# Reading an antibody interface with a DUF4258 protein

The target is a bacterial protein containing a DUF4258 domain. The site is a largely helical surface that mixes charged, polar and hydrophobic side chains.

Target sequence: MTKDEAKECLREFAQIGCFQQSVHCRERMKERQITTDDVLNVFLWGKVTEIEYKKEFDSWQCKVIGKDIDGEDLVFIAGIYEHCHTVRCITVY

The binder is an antibody Fv, made of heavy-chain (HC) and light-chain (LC) variable domains.

Starting design: VH: QVQLVQSGAEVKKPGASVKVSCKAFGYIFTHFLIHWVRQAPGQGLEWVGWILAISGLTNYAQKFQGRVTMTRDTSISTAYMELSRLRSDDTAVYYCARSNRRTFAMAIWGQGTMVTVSS VL: DIQMTQSPSSVSASVGDRVTIACRASESVSIWVNWYQQRPGKAPQLLIYAASRLASGVPSRFSGSGSGTDFTLTINSLQPEDFATYYCQQDDTANPTFGGGTKLEIK

The predicted pose of the binder on its target:
């Protein structure tokens, strides 16, 4: 999976609002007062800067760098599973 | 059949506001982003903003910030663009356009709404 | 904002000609450039998305290429119905931007 294919996948799931959030990602979001709209903005418009296949999960893990709705920097780690059938927010910095 | 149908032409005086509607047919309205694009007579295309139908999240071009508001009513599959404090150089055809499923390319366009601002 | 610079601003060509229109982004937009055709008095129509992918129903004489900052739209074997204005547009960022357009006139 290329970085551009990952961006297509993240955009599709952001448009329909059907991505998953790990317990860890939700906790990190609460700590930093990050909302679902901020995640949507990053998944829609962020840049995928790193992508790695995770054999143990048969998935692609990608680093997405973007801005929240207020223009502050955000970095997400997202998992893409089963050929873009499931997308999960793993964590946020 | 997938289509976007816009409200009719408007004639306004400077300082007024206009609200253009864009009704979606033939697809799940909340699965796509709607762009608004305008074109002044004899000029090129200019992006005004977008609205994400599922959440109502918006983003506007800087030159319209503070004068434009985009909303939607998911119960009737309709997006709206309101532009306030109109000037003569806001005279244009205003289009709504729906995104592609996996990209934000403007795949489906409304027929356009002419807004004329004159004294 | 990312500026999209289109060239030429107009071109005159004959039926059957090969026409190439260029678009340059002020910074890298990867593959995230779209091309639109607008016939006089009509709404624009999507021709090409993601630099090189044909939109549904678009004739195969249209093709797109490029990545990064330099993109092209090519029309092989120009037809009379191809008389229109063509726009490139980036959607890599939250503020999509259009090129200035290229008017294609048939000799």
């Amino acid at each position: 999976m290329t970085k551009d294919e990952a961006k297509e996948c993240l955009r599709e799931f952001a448009q329909i609002g059907c991505f998953q959030q790990s317990v860890h990602c939700r906790e990190r979001m609460k700590e930093r007062q990050i909302t679902t709209d901020d995640v949507l903005n990053v998944f829609l418009w962020g840049k995928v800067t790193e992508i790695e296949y995770k054999k143990e999960f048969d998935s692609w893990q990608c680093k997405v760098i973007g801005k929240d709705i207020d223009g502050e920097d955000l970095v997400f780690i997202a998992g893409i599973y089963e050929h873009c059938h499931t997308v999960r927010c793993i964590t946020v910095y | 059949q997938v289509q976007l149908v816009q409200s009719g032409a408007e004639v306004k005086k400077p300082g007024a506001s206009v609200k253009v509607s864009c009704k979606a047919f033939g697809y799940i309205f909340t699965h796509f982003l709607i762009h608004w694009v305008r074109q002044a007579p004899g000029q090129g295309l200019e992006w005004v903003g977008w609205i994400l139908a599922i959440s109502g999240l918006t983003n506007y071009a800087q030159k319209f910030q503070g004068r434009v508001t985009m909303t939607r009513d998911t119960s009737i599959s309709t997006a709206y663009m309101e532009l306030s404090r109109l000037r003569s150089d806001d005279t244009a055809v205003y289009y709504c356009a729906r995104s592609n499923r996996r990209t934000f390319a403007m795949a489906i366009w409304g027929q356009g709404t002419m807004v004329t601002v004159s004294s | 904002d990312i500026q999209m610079t289109q060239s030429p601003s107009s071109v005159s060509a004959s039926v059957g000609d090969r026409v190439t229109i260029a678009c340059r982004a002020s910074e890298s937009v990867s593959i995230w450039v779209n091309w639109y055709q607008q016939r006089p008095g009509k709404a624009p129509q999507l021709l090409i998305y993601a630099a090189s992918r044909l939109a549904s129903g678009v004739p195969s004489r249209f093709s797109g290429s490029g990545s990064g900052t330099d993109f092209t739209l090519t029309i092989n074997s120009l037809q009379p119905e191809d008389f229109a204005t063509y726009y490139c547009q980036q959607d890599d960022t939250a503020n999509p931007t259009f090129g200035g357009g290229t008017k294609l006139e048939i000799k």

Numbering runs sequentially along each chain and follows no antibody scheme. Binder residues carry HC or LC, and residues without a prefix belong to the target. Every verdict on binding, like every structure here, comes from a prediction rather than a measurement. Each mutant is made from the incumbent, the best design so far, and compared with it.

## 1. HC L57D and HC R101K

HC L57 grazes D37, L40, N41 and I69, while HC R101 forms a salt bridge with E12 and a backbone hydrogen bond to Q15. What happens with aspartate and lysine in their places?

Computed binding goes down sharply. No reliable pose emerges, so contacts cannot explain the loss.

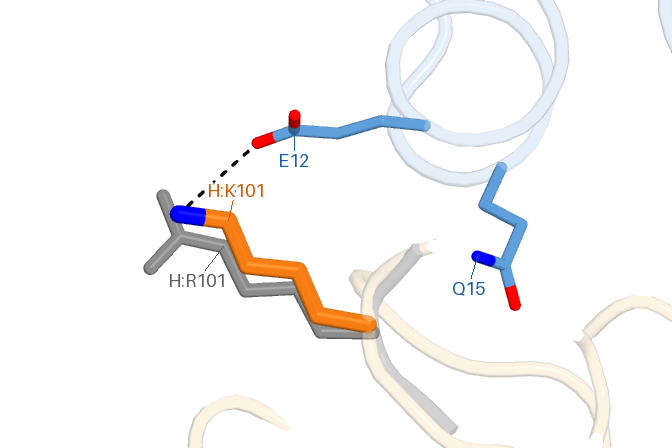
HC R101K is shown near E12 and Q15, with the old side chain gray, the new one orange and target residues blue. Each close-up shows one of several predicted models, with close polar atoms joined by dashes; the text goes by what most predictions agree on, which may be fewer bonds.

## 2. HC R101E and HC R102F

Both arginines pair with E12, and HC R102 also rests against E8. How do an acid and an aromatic ring fare here?

They send computed binding down. The binder's placement is uncertain, so repulsion between the new glutamate and this acidic patch is only a guess.

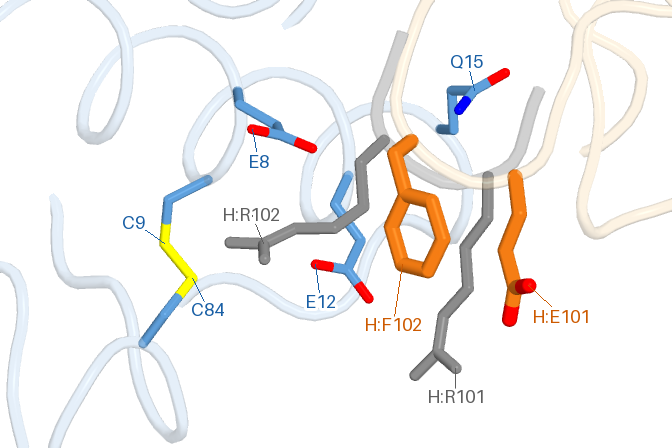
HC R101E and HC R102F appear with E8, E12 and Q15.

## 3. HC R101H and HC R102S

What if the same arginines, both salt-bridged to E12, become smaller polar residues?

Computed binding goes up, and this mutant becomes the incumbent. HC H101 keeps the backbone bond to Q15, and HC S102 sits against E8 and hydrogen-bonds to it. Both bridges to E12 are gone, suggesting that a compact polar fit can outweigh charge pairing, though neither edit is tested alone.

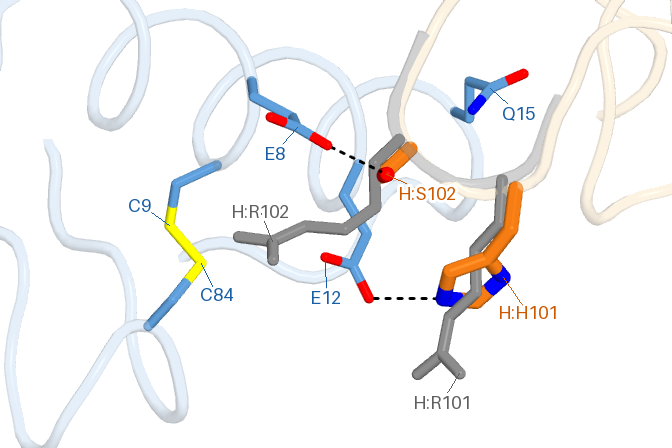
HC R101H and HC R102S are drawn beside E8, E12 and Q15.

## 4. HC S55I and HC S102T

HC S55 lightly brushes D37 and L40, and HC S102 bonds to E8. What does branching these side chains do?

It takes computed binding down. HC I55 packs against D37 and L40, and HC T102 keeps its bond while reaching E12. However, HC W50 leaves W45 and some contacts with Q15 vanish, so the added bulk may displace neighbouring residues.

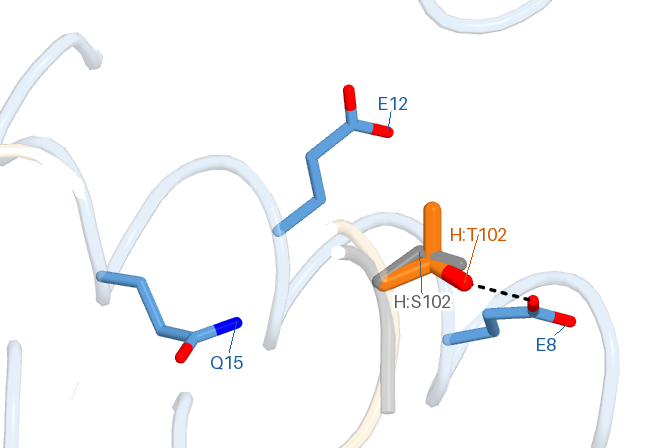
HC S102T is shown with E8, E12 and Q15.

## 5. HC L57V and LC A94Y

In the incumbent, HC L57 lies against N41 and LC A94 against W45. What follows from shrinking the first and enlarging the second?

Computed binding falls a long way. HC V57 meets D37 instead of N41, and LC Y94 still touches W45. Crowding by tyrosine is possible, but these modest contact changes do not explain so large a drop.

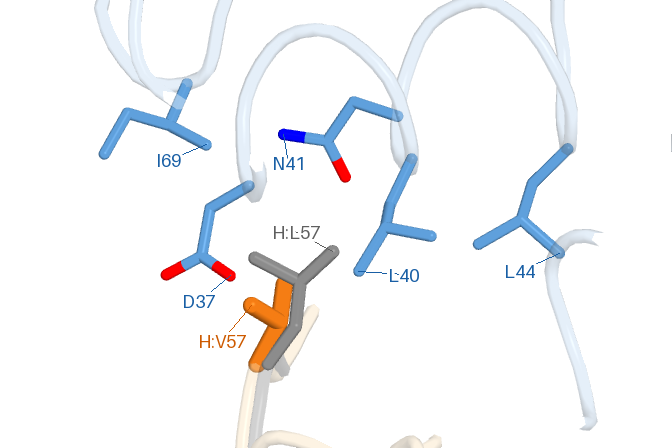
HC L57V appears with D37, L40 and N41.

## 6. HC L57R, HC T103G and LC W32N

HC L57 touches N41, and HC T103 touches E8. LC W32 covers D4, K7 and E8 and hydrogen-bonds to D4. How does the interface respond to replacing all three?

Computed binding goes far down. HC R57 bonds to N41 and the HC G103 backbone to Q15, but LC N32 only skims K7 and R11, and HC S102 loses E8. The new bonds probably cannot repay the lost packing.

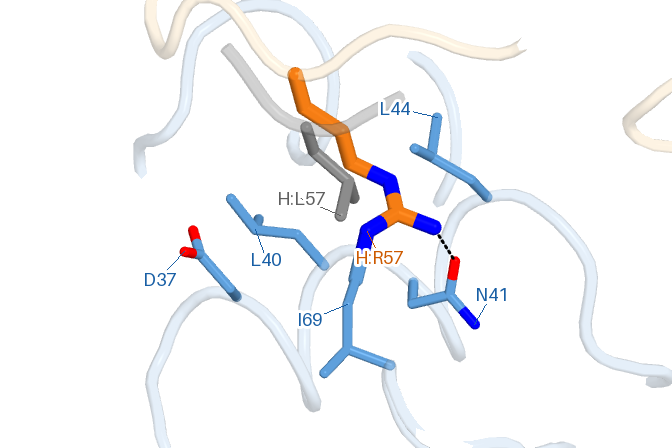
HC L57R is drawn with D37, N41 and I69.

## 7. HC F104Y and LC D91W

HC F104 sits among R11, Q15, L44 and W45, and the LC D91 backbone bonds to R11. What do larger, aromatic replacements bring?

The mutant's computed binding goes down. HC Y104 hydrogen-bonds to R11 and the K7 backbone but leaves Q15, L44 and W45. LC W91 keeps its backbone bond and reaches W45. HC S102 loses its bond to E8, perhaps because the loops shift to accommodate both rings.

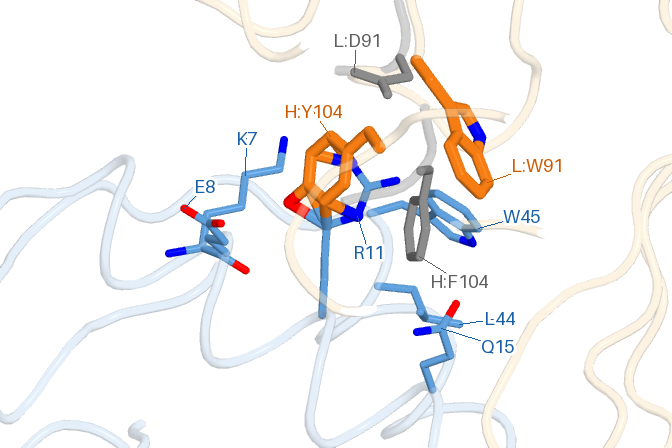
HC F104Y and LC D91W are shown among K7, R11, L44 and W45.

## 8. HC W50F and HC L52W

HC W50 leans on W45, and HC L52 on Q15. Does it matter which position holds the tryptophan?

With this pair, computed binding drops steeply. HC F50 still meets W45, and HC W52 reaches A14, L40 and L44. Yet HC L33 and HC H101 lose their backbone bonds to Q15, suggesting that the new packing disturbs the polar contacts nearby.

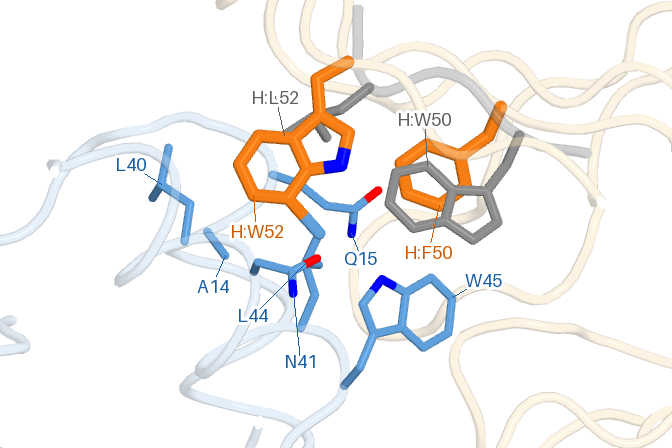
HC W50F and HC L52W appear with A14, Q15, L40, L44 and W45.

## 9. HC S102K and LC W32E

HC S102 bonds to E8, while LC W32 spans D4, K7 and E8. What comes of facing this charged surface with more charges?

Computed binding goes down. LC E32 forms salt bridges with K7 and R11 but lies near the like-charged D4, and HC K102 hardly reaches E8. Repulsion and lost packing plausibly outweigh the new bridges.

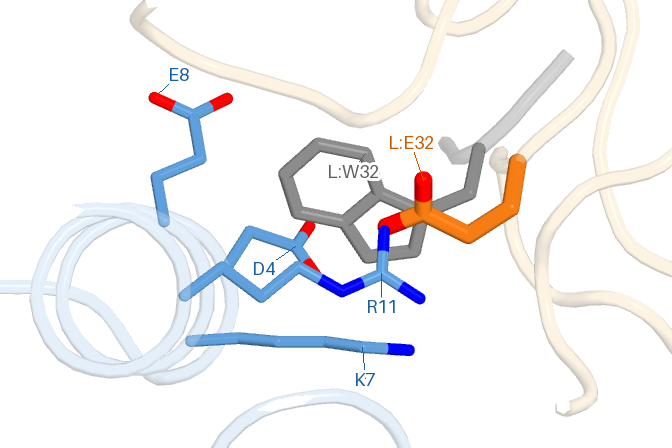
LC W32E is drawn with D4, K7, E8 and R11.

## 10. LC D92F and LC A94L

LC D92 holds K7 through a salt bridge and a backbone bond, and LC A94 touches W45. How does a more hydrophobic loop perform?

Its computed binding goes down. LC F92 rests on K7 without either polar link, and LC L94 stays on W45. Losing those links may be the cost, even though LC D91 gains a bridge to R11.

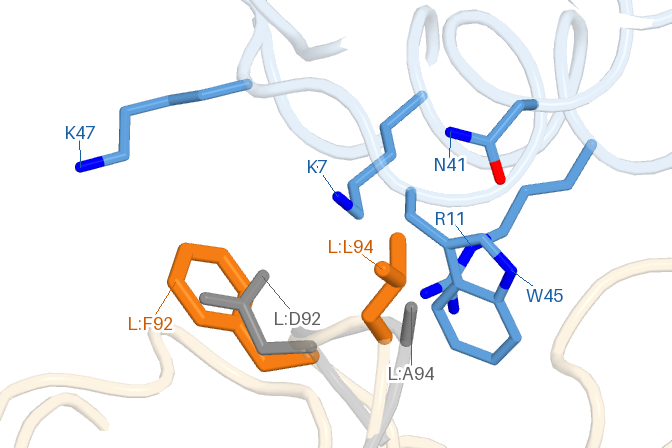
LC D92F and LC A94L are shown with K7, R11 and W45.

## 11. LC I31S and LC W32Y

LC I31 contacts D4, while LC W32 bonds to D4 and covers it along with K7 and E8. Where do serine and a smaller aromatic ring lead?

They bring computed binding down. LC S31 has no stable contact, and LC Y32 keeps neither the D4 bond nor the E8 contact. LC S30 also loses its bond to D4, so a looser hold on this helix is the likely cause.

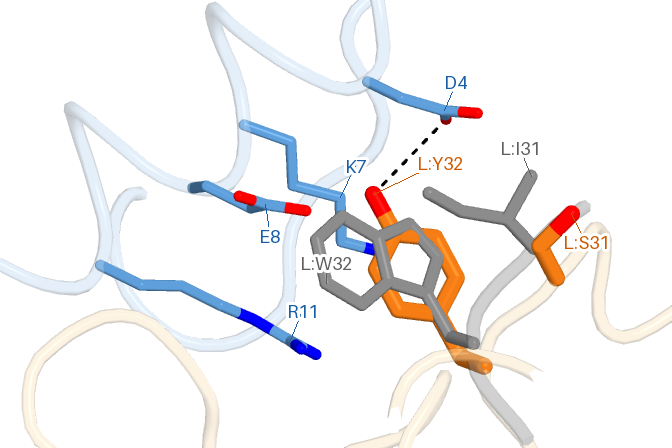
LC I31S and LC W32Y appear beside D4, K7 and E8.

## 12. LC D92W and LC T93W

LC D92 pairs with K7, whereas LC T93 scarcely meets W45. What is the effect of two adjacent tryptophans?

Computed binding holds about level, and the incumbent stays. LC W92 keeps the backbone bond to K7 and lies against K7 and K47, while LC W93 reaches G46, K47, I65 and G66. This added surface may offset the lost salt bridge.

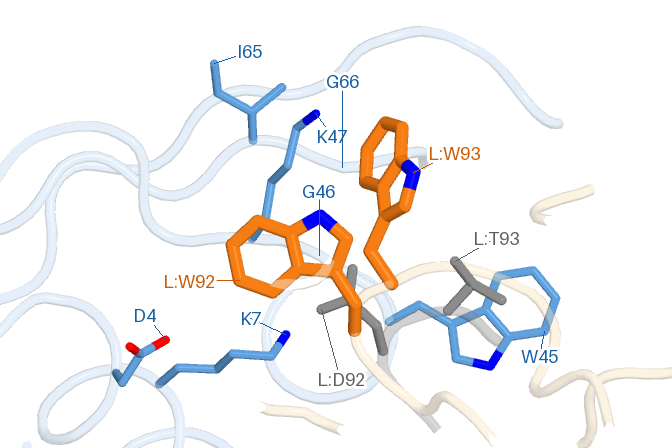
LC D92W and LC T93W are drawn with K7, G46, K47, I65 and G66.

## 13. LC D91E, LC D92M and LC A94M

The original residues engage R11, K7 and W45, respectively. What if each side chain grows longer?

Computed binding moves down. LC E91 adds a salt bridge to R11 and LC M94 remains on W45, but LC M92 gives up both polar links to K7. That loss may outweigh the new bridge, although bulk beside W45 could also contribute.

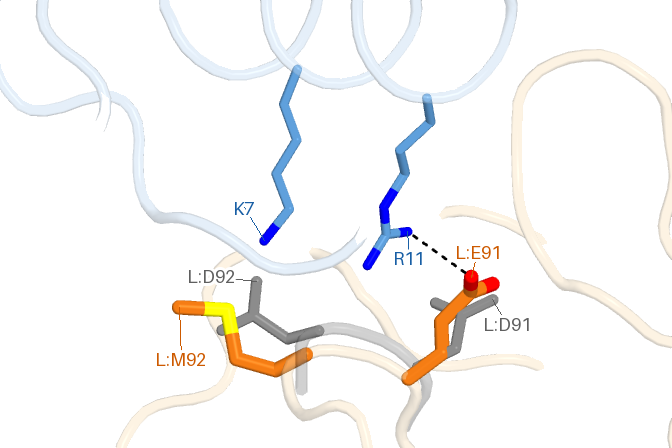
LC D91E and LC D92M are shown with K7 and R11.

## 14. LC R53K and LC D91N

LC R53 forms a salt bridge with E8, and LC D91 bonds to R11 through its backbone. Do replacements of similar shape make a difference?

Computed binding is essentially unchanged, and neither edit is kept. Both interactions survive, probably because lysine preserves the positive charge and a backbone bond needs no acidic side chain.

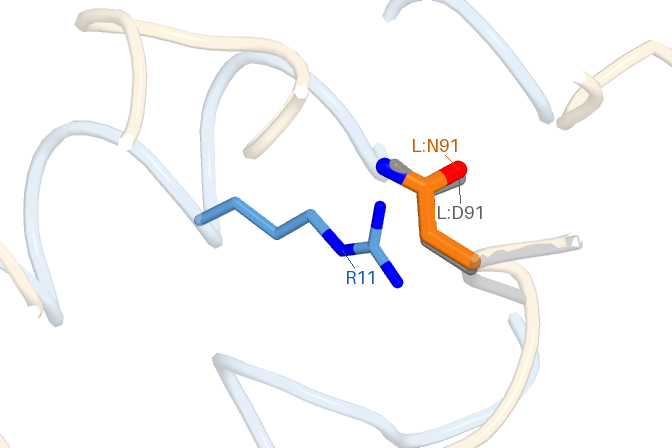
LC D91N appears beside R11.

## 15. HC F32M and HC L52T

HC F32 makes only glancing contact with Q15, while HC L52 packs against it. How do methionine and threonine compare?

With them, computed binding goes down. HC M32 remains peripheral, and HC T52 leaves Q15 and merely brushes L44. Threonine may be too short to fill the leucine's space, though removing the ring could also alter its own loop.

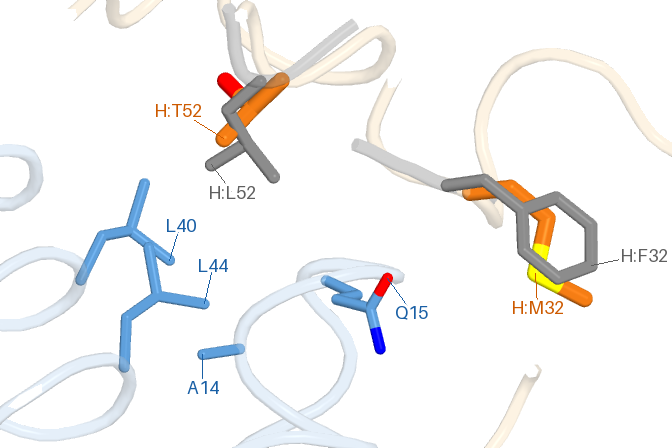
HC F32M and HC L52T are drawn with Q15, L40 and L44.

## 16. HC S102R, HC F104G and LC D91S

HC S102 bonds to E8, and LC D91 to R11. HC F104 contacts R11, Q15, L44 and W45. What happens when arginine returns, the ring goes and the acid becomes serine?

Computed binding goes up, and all three edits enter the incumbent. HC R102 bridges E8 and E12, LC S91 keeps the backbone bond, and HC G104 only grazes R11. HC L33 now reaches L44, suggesting that removing the ring lets other residues settle against the target.

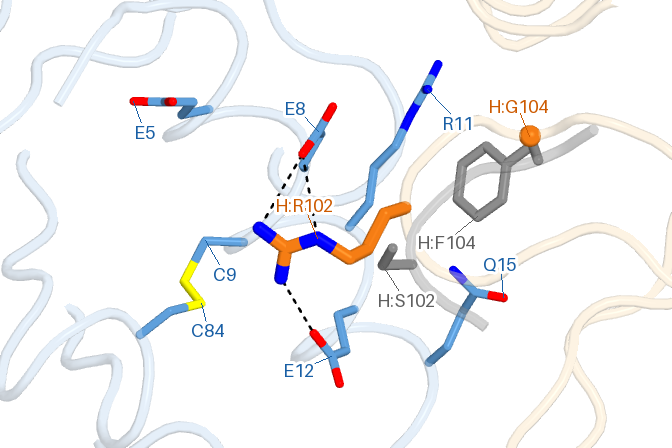
HC S102R and HC F104G are shown with E8, R11, E12 and Q15.

## 17. HC R102S and LC S91D

HC R102 pairs with E8 and E12, and both it and LC S91 make backbone bonds to R11. What does reversing these two edits do while HC G104 remains?

Computed binding climbs sharply, giving a new incumbent. HC S102 bonds to E8 again, and LC D91 adds a salt bridge to R11. Elsewhere, HC L33 reaches W45 and HC S55 bonds to D37.

The two reversals cannot be credited separately. However, this design differs from mutant 3 only by HC F104G, which isolates that edit as favorable in this setting. Despite its contacts, the phenylalanine may have obstructed a closer fit.

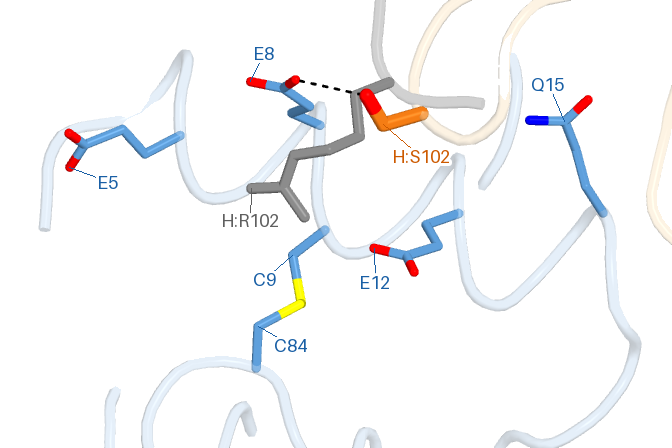
HC R102S appears with E8, E12 and Q15.

## 18. HC T103Q and LC D92K

HC T103 rests on E8, and LC D92 is salt-bridged to K7. What results from a longer polar side chain and a reversed charge?

Computed binding goes down steeply. HC Q103 gains a bond to E8 as HC S102 loses its own, and HC L33 and HC L52 leave L44. LC K92 keeps only the backbone bond to K7, and replacing attraction with like charges probably adds to the loss.

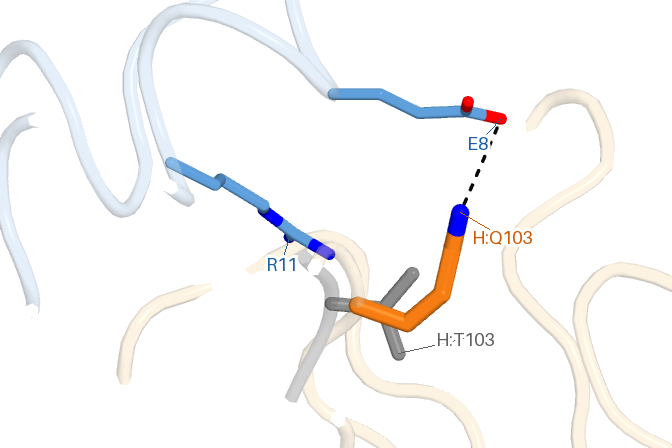
HC T103Q is drawn with E8 and R11.

## What this target wants from a binder

The best design is mutant 17, with computed binding far above the start. Its net edits are HC R101H, HC R102S and HC F104G, and its predicted interface is confident.

Final design: VH: QVQLVQSGAEVKKPGASVKVSCKAFGYIFTHFLIHWVRQAPGQGLEWVGWILAISGLTNYAQKFQGRVTMTRDTSISTAYMELSRLRSDDTAVYYCARSNHSTGAMAIWGQGTMVTVSS VL: DIQMTQSPSSVSASVGDRVTIACRASESVSIWVNWYQQRPGKAPQLLIYAASRLASGVPSRFSGSGSGTDFTLTINSLQPEDFATYYCQQDDTANPTFGGGTKLEIK

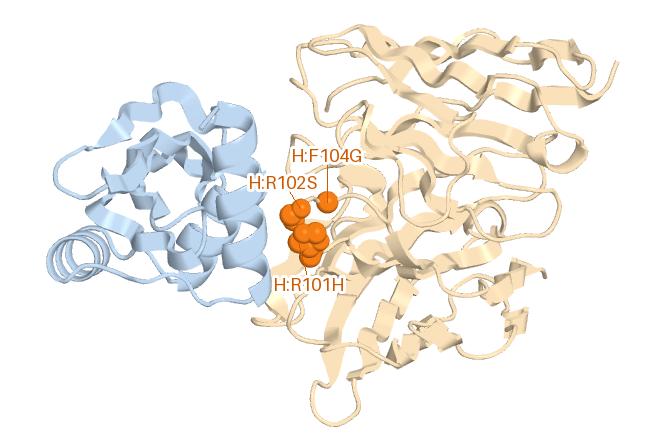
The whole final complex shows the target in pale blue and the binder in pale orange, with side chains that differ from the start as orange spheres.

Along the charged helix, the predictions favor a broad aromatic, LC W32, over D4, K7 and E8. Matched charges surround it: LC D92 with K7, LC D91 with R11, and LC R53 with E8. In the third HC binding loop they favor compact polar residues, HC H101 and HC S102, together with the room left by HC G104.

Q15 takes hydrogen bonds from HC S99 and the backbones of HC L33, HC N100 and HC H101. Beside it, the predictions favor hydrophobic cover of L40, L44 and W45 by HC L33, HC W50, HC L52 and the small LC A94, with HC L57 against D37 and N41.

Every mutant that replaces LC W32, LC A94, HC L52 or HC L57 lowers computed binding, although each carries other edits too. The predictions also argue against like charges near D4 or K7, and against bulk that gains local contacts at the expense of the bonds to Q15 and E8.